# Redesigning a minibinder for a Christensenella KOW domain protein

The target, a KOW domain-containing protein from Christensenella: MKFPYCYCVSCYSGEEEKVADKIRRICGCYSLVPRYEREEKKKGTWEKRRHVLLPGYIFLYSETPLNFGLFYGISQLTGCLKYDDGFELRGDDLKFAEWVLRYHGVIRLSQAVMEGDHIKIIDGPLADYEGMIKKVNKHRRSAMVEIKVGSHVKDVWMSFQWFDAPEQI

The starting 65-residue minibinder: GLSEEEIEEKIREFLKDAEEDLQTFQKNFQESPDDGFGDDFESTLAEFQQNLQQAYQDFLEDLQQ

Predicted starting complex, target first:
């Protein structure tokens, strides 16, 4: 990974892209607003739609330690995930940020197969994160994934595709 | 393509936003209590201005496409 320093900041929900643009300009670091894809059937047609995974959260990636004095230029920030010794992400928070970065900010659909009476993720973002799957709905092709960042915990139903998607009919 | 008028408007908007960011930075840095963000005003201002200059160059390069 070419970004040894990762951070997480917050803003009001709905302002993520505006604030992320300010961060890129002012801090000179890479920033991502995590999103995920979901397949939704609308009027008989399947469509991919993107949703914000963590409203109000922005992840930052830097080659050098971030100078937090620069944040004084960004009034829209409401917080920064903080540890006792600083703001650099570690542990599970770092793993989540790296996961988001690996998929360039958008968690695309994963592919699964049936293995007995449970599913196995064989490709895609959920293969890297399989241990966080809490529930599966095979009929809707959805998995409930636990997302934890700092003290914030959210369960998200994410779509997946069958690897050898049978002609359904 | 963008027209010359659209390009000029985008440049004006960028420079206006950058100036507002700099004014916000100067005001907030002087008024803020110690919140762990650091206190070296001169070095941070220099970095802020350098980052805005780089962002402006990147913005101009994107407009050429």
């Amino acid at each position: 990974m070419k970004f040894p320093y990762c951070y997480c900041v917050s803003c009001y929900s709905g302002e993520e892209e505006k604030v992320a643009d300010k961060i890129r300009r002012i801090c000179g670091c890479y920033s991502l607003v995590p999103r995920y894809e979901r397949e939704e059937k609308k009027k008989g047609t399947w469509e991919k739609r993107r949703h914000v995974l963590l409203p109000g959260y922005i992840f930052l990636y830097s080659e050098t330690p971030l100078n937090f004095g620069l944040f004084y230029g960004i009034s829209q920030l409401t917080g920064c995930l903080k540890y006792d010794d600083g703001f650099e992400l570690r542990g599970d928070d770092l793993k989540f940020a790296e996961w988001v970065l690996r998929y360039h900010g958008v968690i695309r659909l994963s592919q699964a197969v049936m293995e007995g009476d449970h599913i196995k993720i064989i490709d895609g973002p959920l293969a890297d994160y399989e241990g966080m799957i809490k529930k599966v709905n095979k009929h809707r092709r959805s998995a409930m994934v636990e997302i934890k960042v700092g003290s914030h915990v959210k369960d998200v139903w994410m779509s997946f595709q069958w690897f050898d998607a049978p002609e359904q009919i | 393509g963008l027209s010359e008028e659209e390009i000029e408007e985008k440049i004006r908007e960028f420079l206006k936003d950058a100036e507002e960011d700099l004014q916000t930075f100067q005001k907030n840095f002087q008024e803020s209590p110690d919140d762990g963000f650091g206190d070296d005003f001169e070095s941070t201002l220099a970095e802020f201005q350098q980052n805005l200059q780089q962002a402006y160059q990147d913005f101009l390069e994107d407009l050429q496409q």

The site centred on two largely helical stretches of the target, one bearing Lys22, Arg25 and Ile26, the other running from Asn67 to Ser75. The binder laid two helices and their connecting loop across them, gathering several side chains around target Tyr72. All structures and binding outcomes here were computed, and none was measured.

Each step made changes to the working design, the best binder up to that point.

## Step 1: F25Y

F25Y was predicted to impair binding severely. In the binder's first helix, both Phe25 and its replacement rested against target Tyr72, so the contacts did not explain the cost of the added hydroxyl.

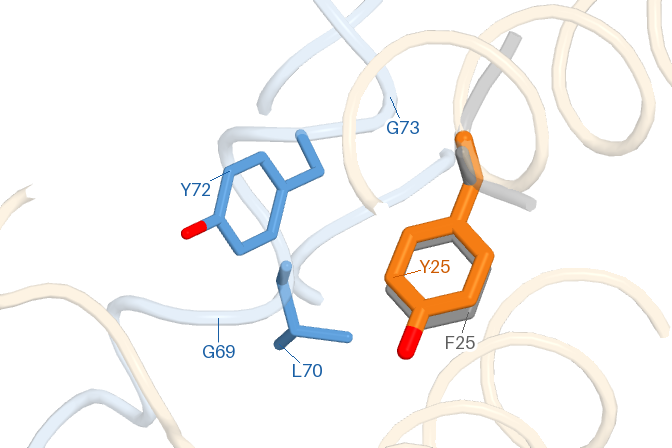
F25Y, with the old side chain gray, the new one orange, and target residues including Tyr72 and Gly73 blue. Each close-up shows one of several predicted models, with close polar atoms joined by dashes; the discussion ignores those that don't recur across predictions.

## Step 2: S32V/N51F

S32V/N51F ranked far lower, and its binding position could not be modelled reliably. Binder Ser32, in the loop, had touched target Tyr72, while Asn51, in the second helix, had hydrogen-bonded to the backbone of target Ile26. Phenylalanine cannot make that bond, though either change could have been responsible.

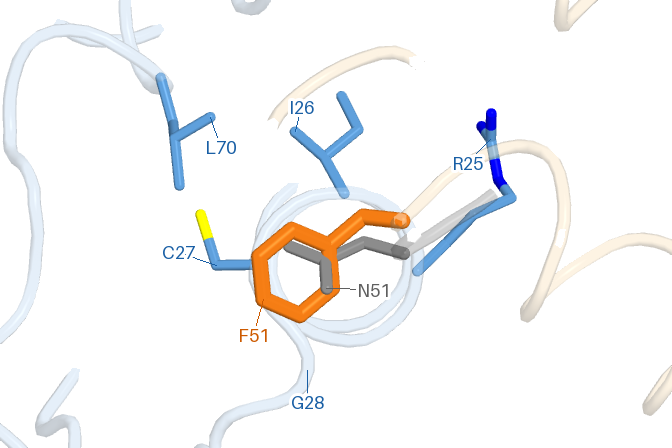
N51F beside target Arg25, Ile26 and Leu70.

## Step 3: F37K/T44W

F37K/T44W was greatly inferior by the score and yielded no dependable complex. The binder's loop residue Phe37 had nestled among target Phe68, Phe71 and Tyr72, and its Thr44 had hydrogen-bonded to target Asn67. A charge among aromatic rings and a bulky replacement for threonine were both plausible liabilities.

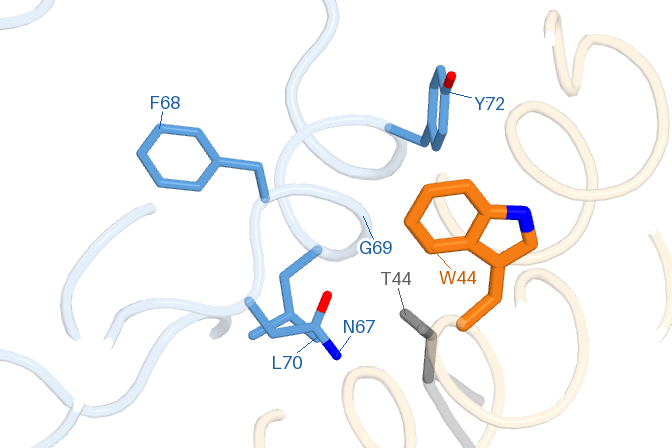
T44W, laid onto the earlier pose, near target Asn67, Gly69 and Leu70.

## Step 4: F25Y/F37L

Together, F25Y/F37L were predicted to diminish binding. Binder Tyr25 and Leu37 both met target Tyr72, but position 37 lost target Phe68 and Phe71 and its backbone hydrogen bond with Gly69. Leucine may have been too short for that cluster, although the pair fared less badly than F25Y alone.

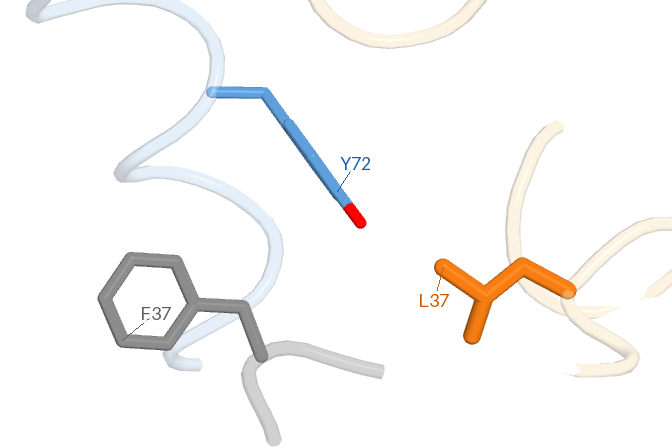
F37L and target Tyr72, with the old binder laid onto the new pose.

## Step 5: A55E

A55E, in the second helix, ranked much lower. Like alanine, glutamate lay against target Arg25, but it formed no salt bridge, and binder Asp35 lost its hydrogen bond to target Tyr72. A small side chain may simply have fitted better.

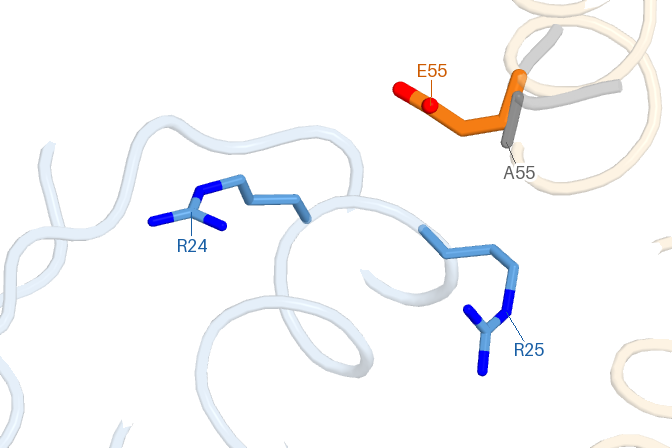
A55E next to target Arg24 and Arg25.

## Step 6: N28H

Predicted binding diminished sharply with N28H, and the binder's placement became uncertain. Asn28, in the first helix, had hydrogen-bonded to target Ser75 and the backbone of Tyr72. Histidine's larger ring probably could not reproduce the amide's geometry.

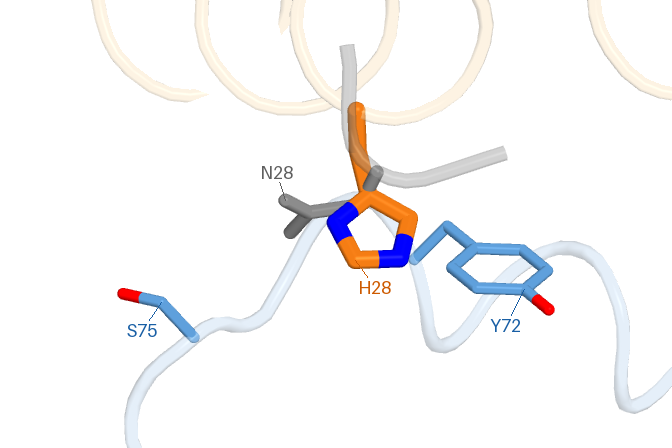
N28H with target Tyr72 and Ser75.

## Step 7: F37W

F37W was predicted to improve binding and entered the working design. Tryptophan kept phenylalanine's contacts and also reached target Cys80 and Phe87, suggesting that its larger ring filled this hydrophobic patch better. Around target Tyr72, the binder traded its Ser32 contact and Asp35 hydrogen bond for a bond from the Gly38 backbone. Binder Phe25 also gained target Gly73.

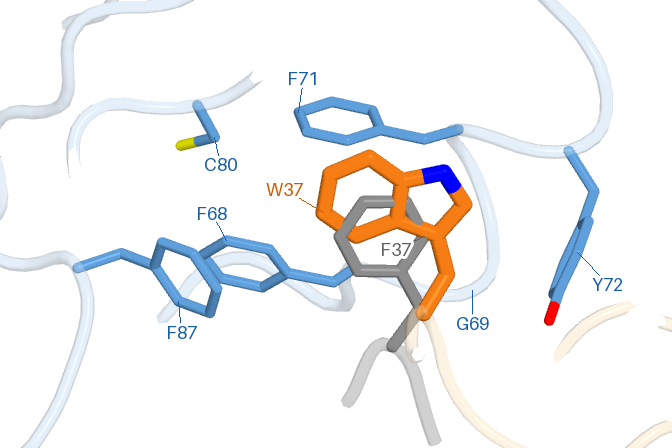
F37W among target Phe68, Phe71, Tyr72, Cys80 and Phe87.

## Step 8: F25Y

Made alongside Trp37, F25Y was far inferior by the score. Either ring touched target Tyr72 and Gly73. Binder Trp37 gained target Gly79, and binder Asp21 lost its salt bridge to target Lys22, but neither shift clearly explained the penalty.

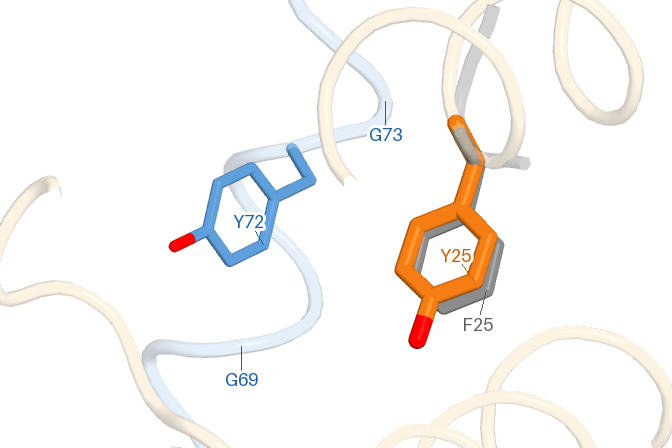
F25Y near target Gly69, Tyr72 and Gly73.

## Step 9: E13Q/D39G

E13Q/D39G ranked higher, and both changes were carried forward. Neither position, 13 in the first helix or 39 in the loop, consistently touched the target before or after. Binder Trp37 gained target Gly79, while three binder-to-target links disappeared: the Asp21–Lys22 salt bridge and the Trp37–Gly69 and Gly38–Tyr72 hydrogen bonds. Glycine may have let the loop settle, or shedding negative charge may have helped; the two changes were not tested apart.

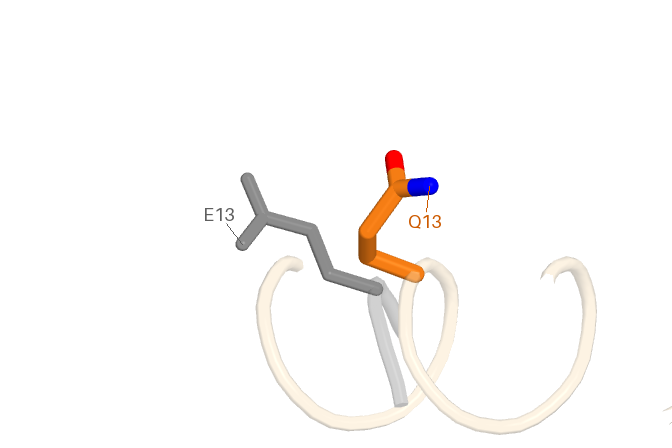
E13Q, with no target residue close enough to draw.

## Step 10: I7K/F25Y

I7K/F25Y ranked about level with the new working design and was not kept. Binder position 7 made no lasting contact, and Tyr25 stayed on target Tyr72, now joined by binder Asp35. The salt bridge to target Lys22 returned without a net benefit.

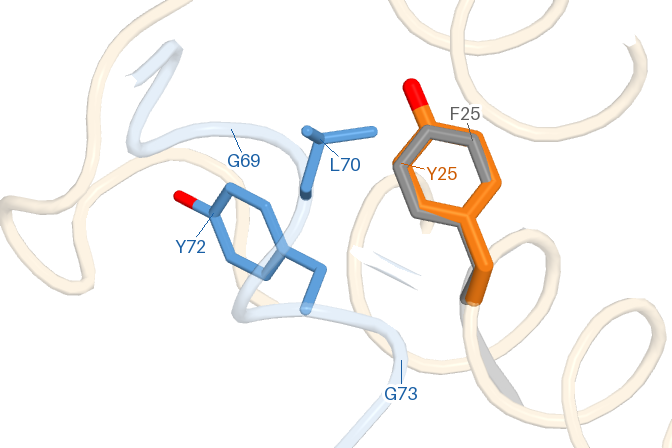
F25Y alongside target Leu70, Tyr72 and Gly73.

## Step 11: F25Y/S32H

F25Y/S32H left predicted binding essentially unchanged. Binder Tyr25 retained the contact with target Tyr72, and where binder Ser32 had only grazed that residue, His32 hydrogen-bonded to it through its own backbone. The bridge to target Lys22 also re-formed, but the pair was set aside.

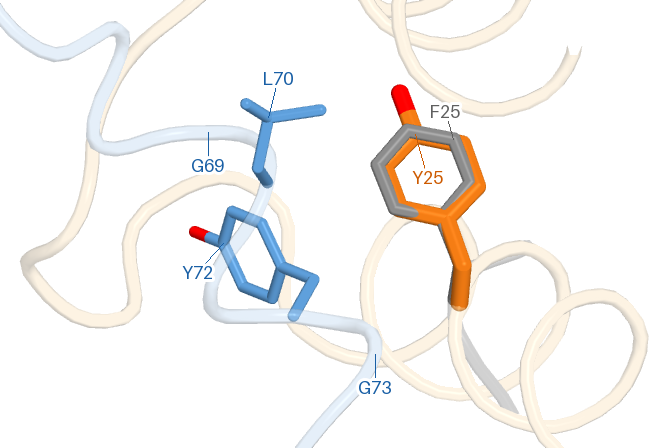
F25Y with target Gly69, Leu70, Tyr72 and Gly73.

## Step 12: L15K

L15K made no appreciable difference to the ranking and was dropped. Neither leucine nor lysine at this first-helix position steadily engaged the target, which may explain the tolerance. Binder Asp21 again paired with target Lys22.

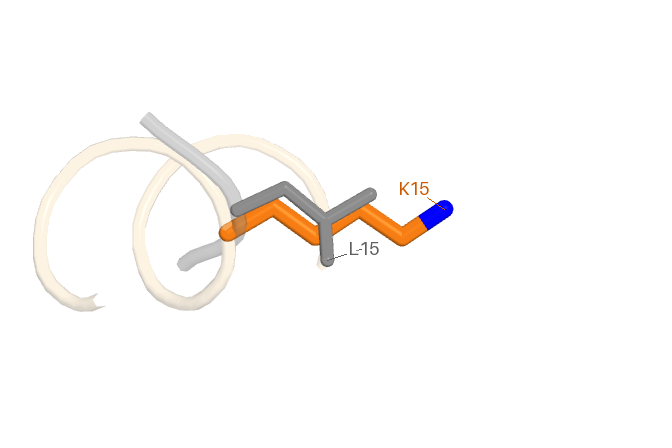
L15K, with no target residue near enough to show.

## Step 13: F25Y/Q50R

By the score, F25Y/Q50R was comparable to the working design, which stayed in place. Binder Tyr25 leaned on target Tyr72 as phenylalanine had, and position 50, in the second helix, had no regular target partner as either glutamine or arginine.

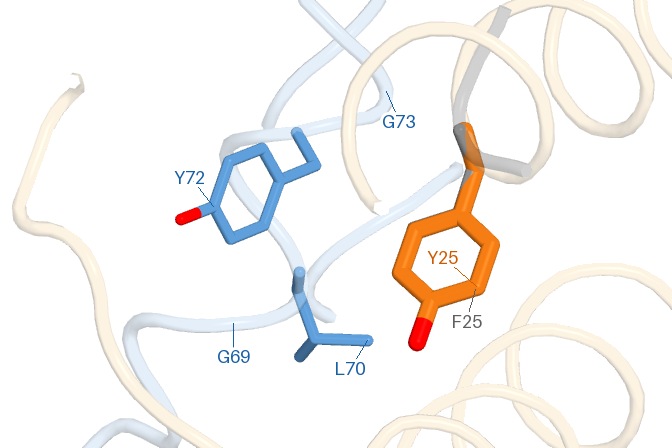
F25Y beside target Gly69, Leu70 and Tyr72.

## Step 14: F48L/Q49E

F48L/Q49E ranked about the same and was not adopted. In the second helix, Phe48 had spanned target Ile26, Leu70 and Gly73, whereas Leu48 reached only Ile26. Binder position 49 stayed off the interface. A smaller hydrophobic side chain seemed sufficient at 48.

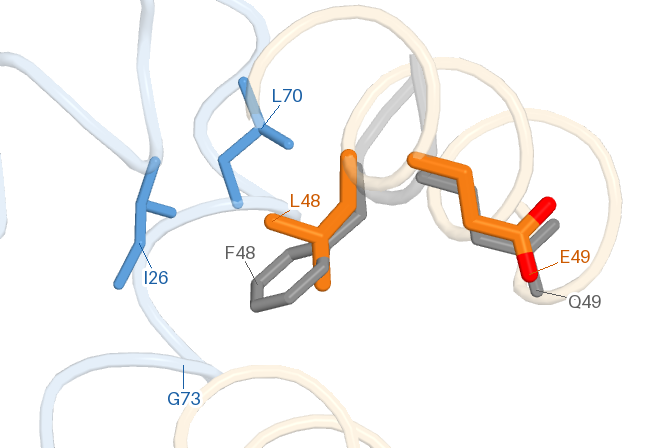
F48L/Q49E with target Ile26, Leu70 and Gly73.

## Step 15: D21E/E47M

D21E/E47M was predicted to diminish binding greatly. Binder Asp21 had formed a salt bridge with target Arg25, and binder Glu47 a hydrogen bond with target Asn67. The variant sat differently, with Glu21 engaging target Arg140 and Trp157, and Met47 against target Pro55, Lys154 and Val156. Lengthening one polar anchor while removing another may have disfavored the original site.

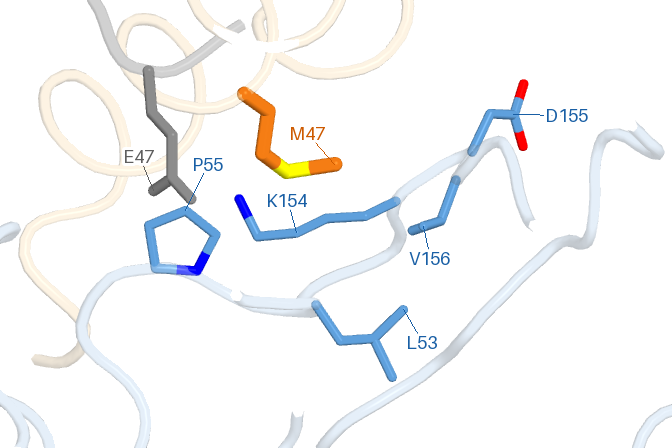
E47M near target Pro55, Lys154 and Val156, with the old binder laid onto the new pose.

## Step 16: E47K/F48Y

E47K/F48Y ranked far lower. Binder Lys47 still touched target Leu70, but both it and binder Thr44 now lacked hydrogen bonds to target Asn67. Binder Tyr48 kept only target Ile26. The reversed charge, a hydroxyl in a hydrophobic spot, or both could have been to blame.

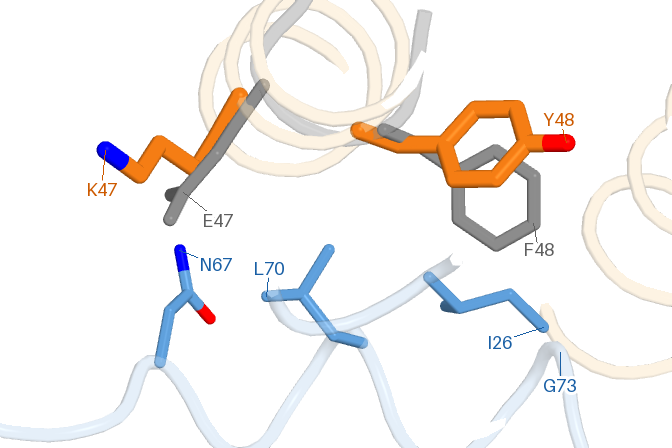
E47K/F48Y beside target Ile26, Asn67 and Leu70.

## Step 17: E47Q/F48L

With E47Q/F48L, predicted binding held roughly steady, and the working design stood. Binder Gln47 preserved the hydrogen bond to target Asn67, and binder Leu48 touched target Ile26 and Leu70. This suggested that hydrogen bonding mattered more than negative charge at 47.

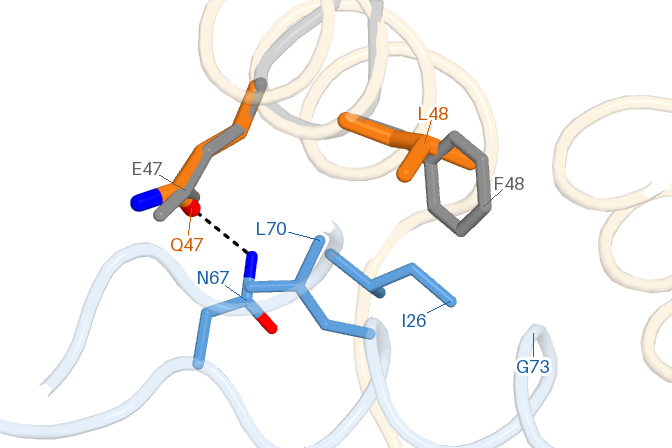
E47Q/F48L near target Ile26, Asn67 and Leu70.

## Step 18: F48L

Alone, F48L was neither superior nor inferior by the score and was not retained. Leucine gave up target Gly73 but kept Ile26 and Leu70, so the aromatic ring appeared dispensable.

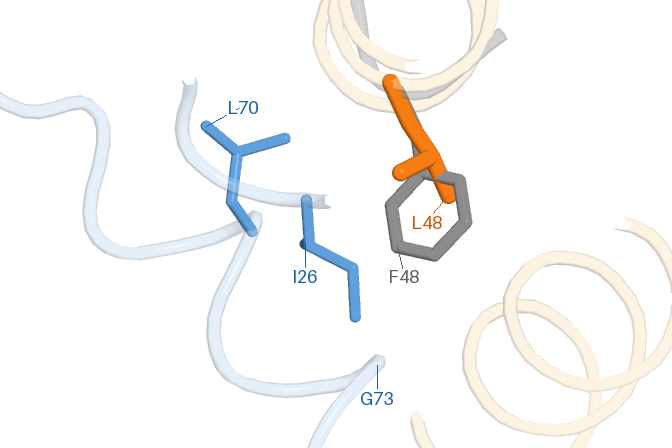
F48L with target Ile26, Leu70 and Gly73.

## The final design: E13Q/F37W/D39G

The best design overall carried E13Q/F37W/D39G. It ranked far higher than the start, and its interface was predicted with confidence.

Its sequence: GLSEEEIEEKIRQFLKDAEEDLQTFQKNFQESPDDGWGGDFESTLAEFQQNLQQAYQDFLEDLQQ

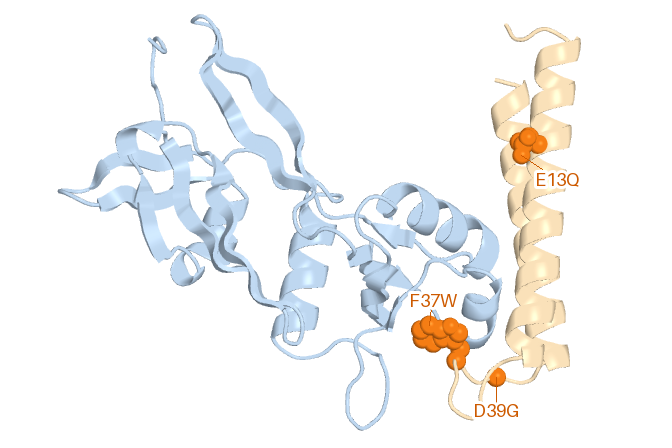
The final complex, with the target pale blue, the binder pale orange and the side chains that differ from the start as orange spheres.

## What this target wants

The predictions favored a large aromatic at binder position 37, where tryptophan finally lay against target Phe68, Phe71, Tyr72, Gly79 and Cys80. They also favored binder Gln13 and Gly39 as a pair, despite their lack of steady contacts.

The preferred polar anchors were binder Asn28 for target Tyr72 and Ser75, and glutamate or glutamine at 47 for target Asn67. Binder Asp21, Thr44 and Asn51 looked worth keeping too, though each was changed only in a pair. Position 48 accepted phenylalanine or leucine against target Ile26. At 25, phenylalanine was safer: tyrosine was costly alone, and neutral only in pairs made after E13Q/D39G.

The predictions argued against N28H and A55E, and against the pairs that put lysine or leucine at 37, bulky rings at 44 or 51, or methionine or lysine at 47.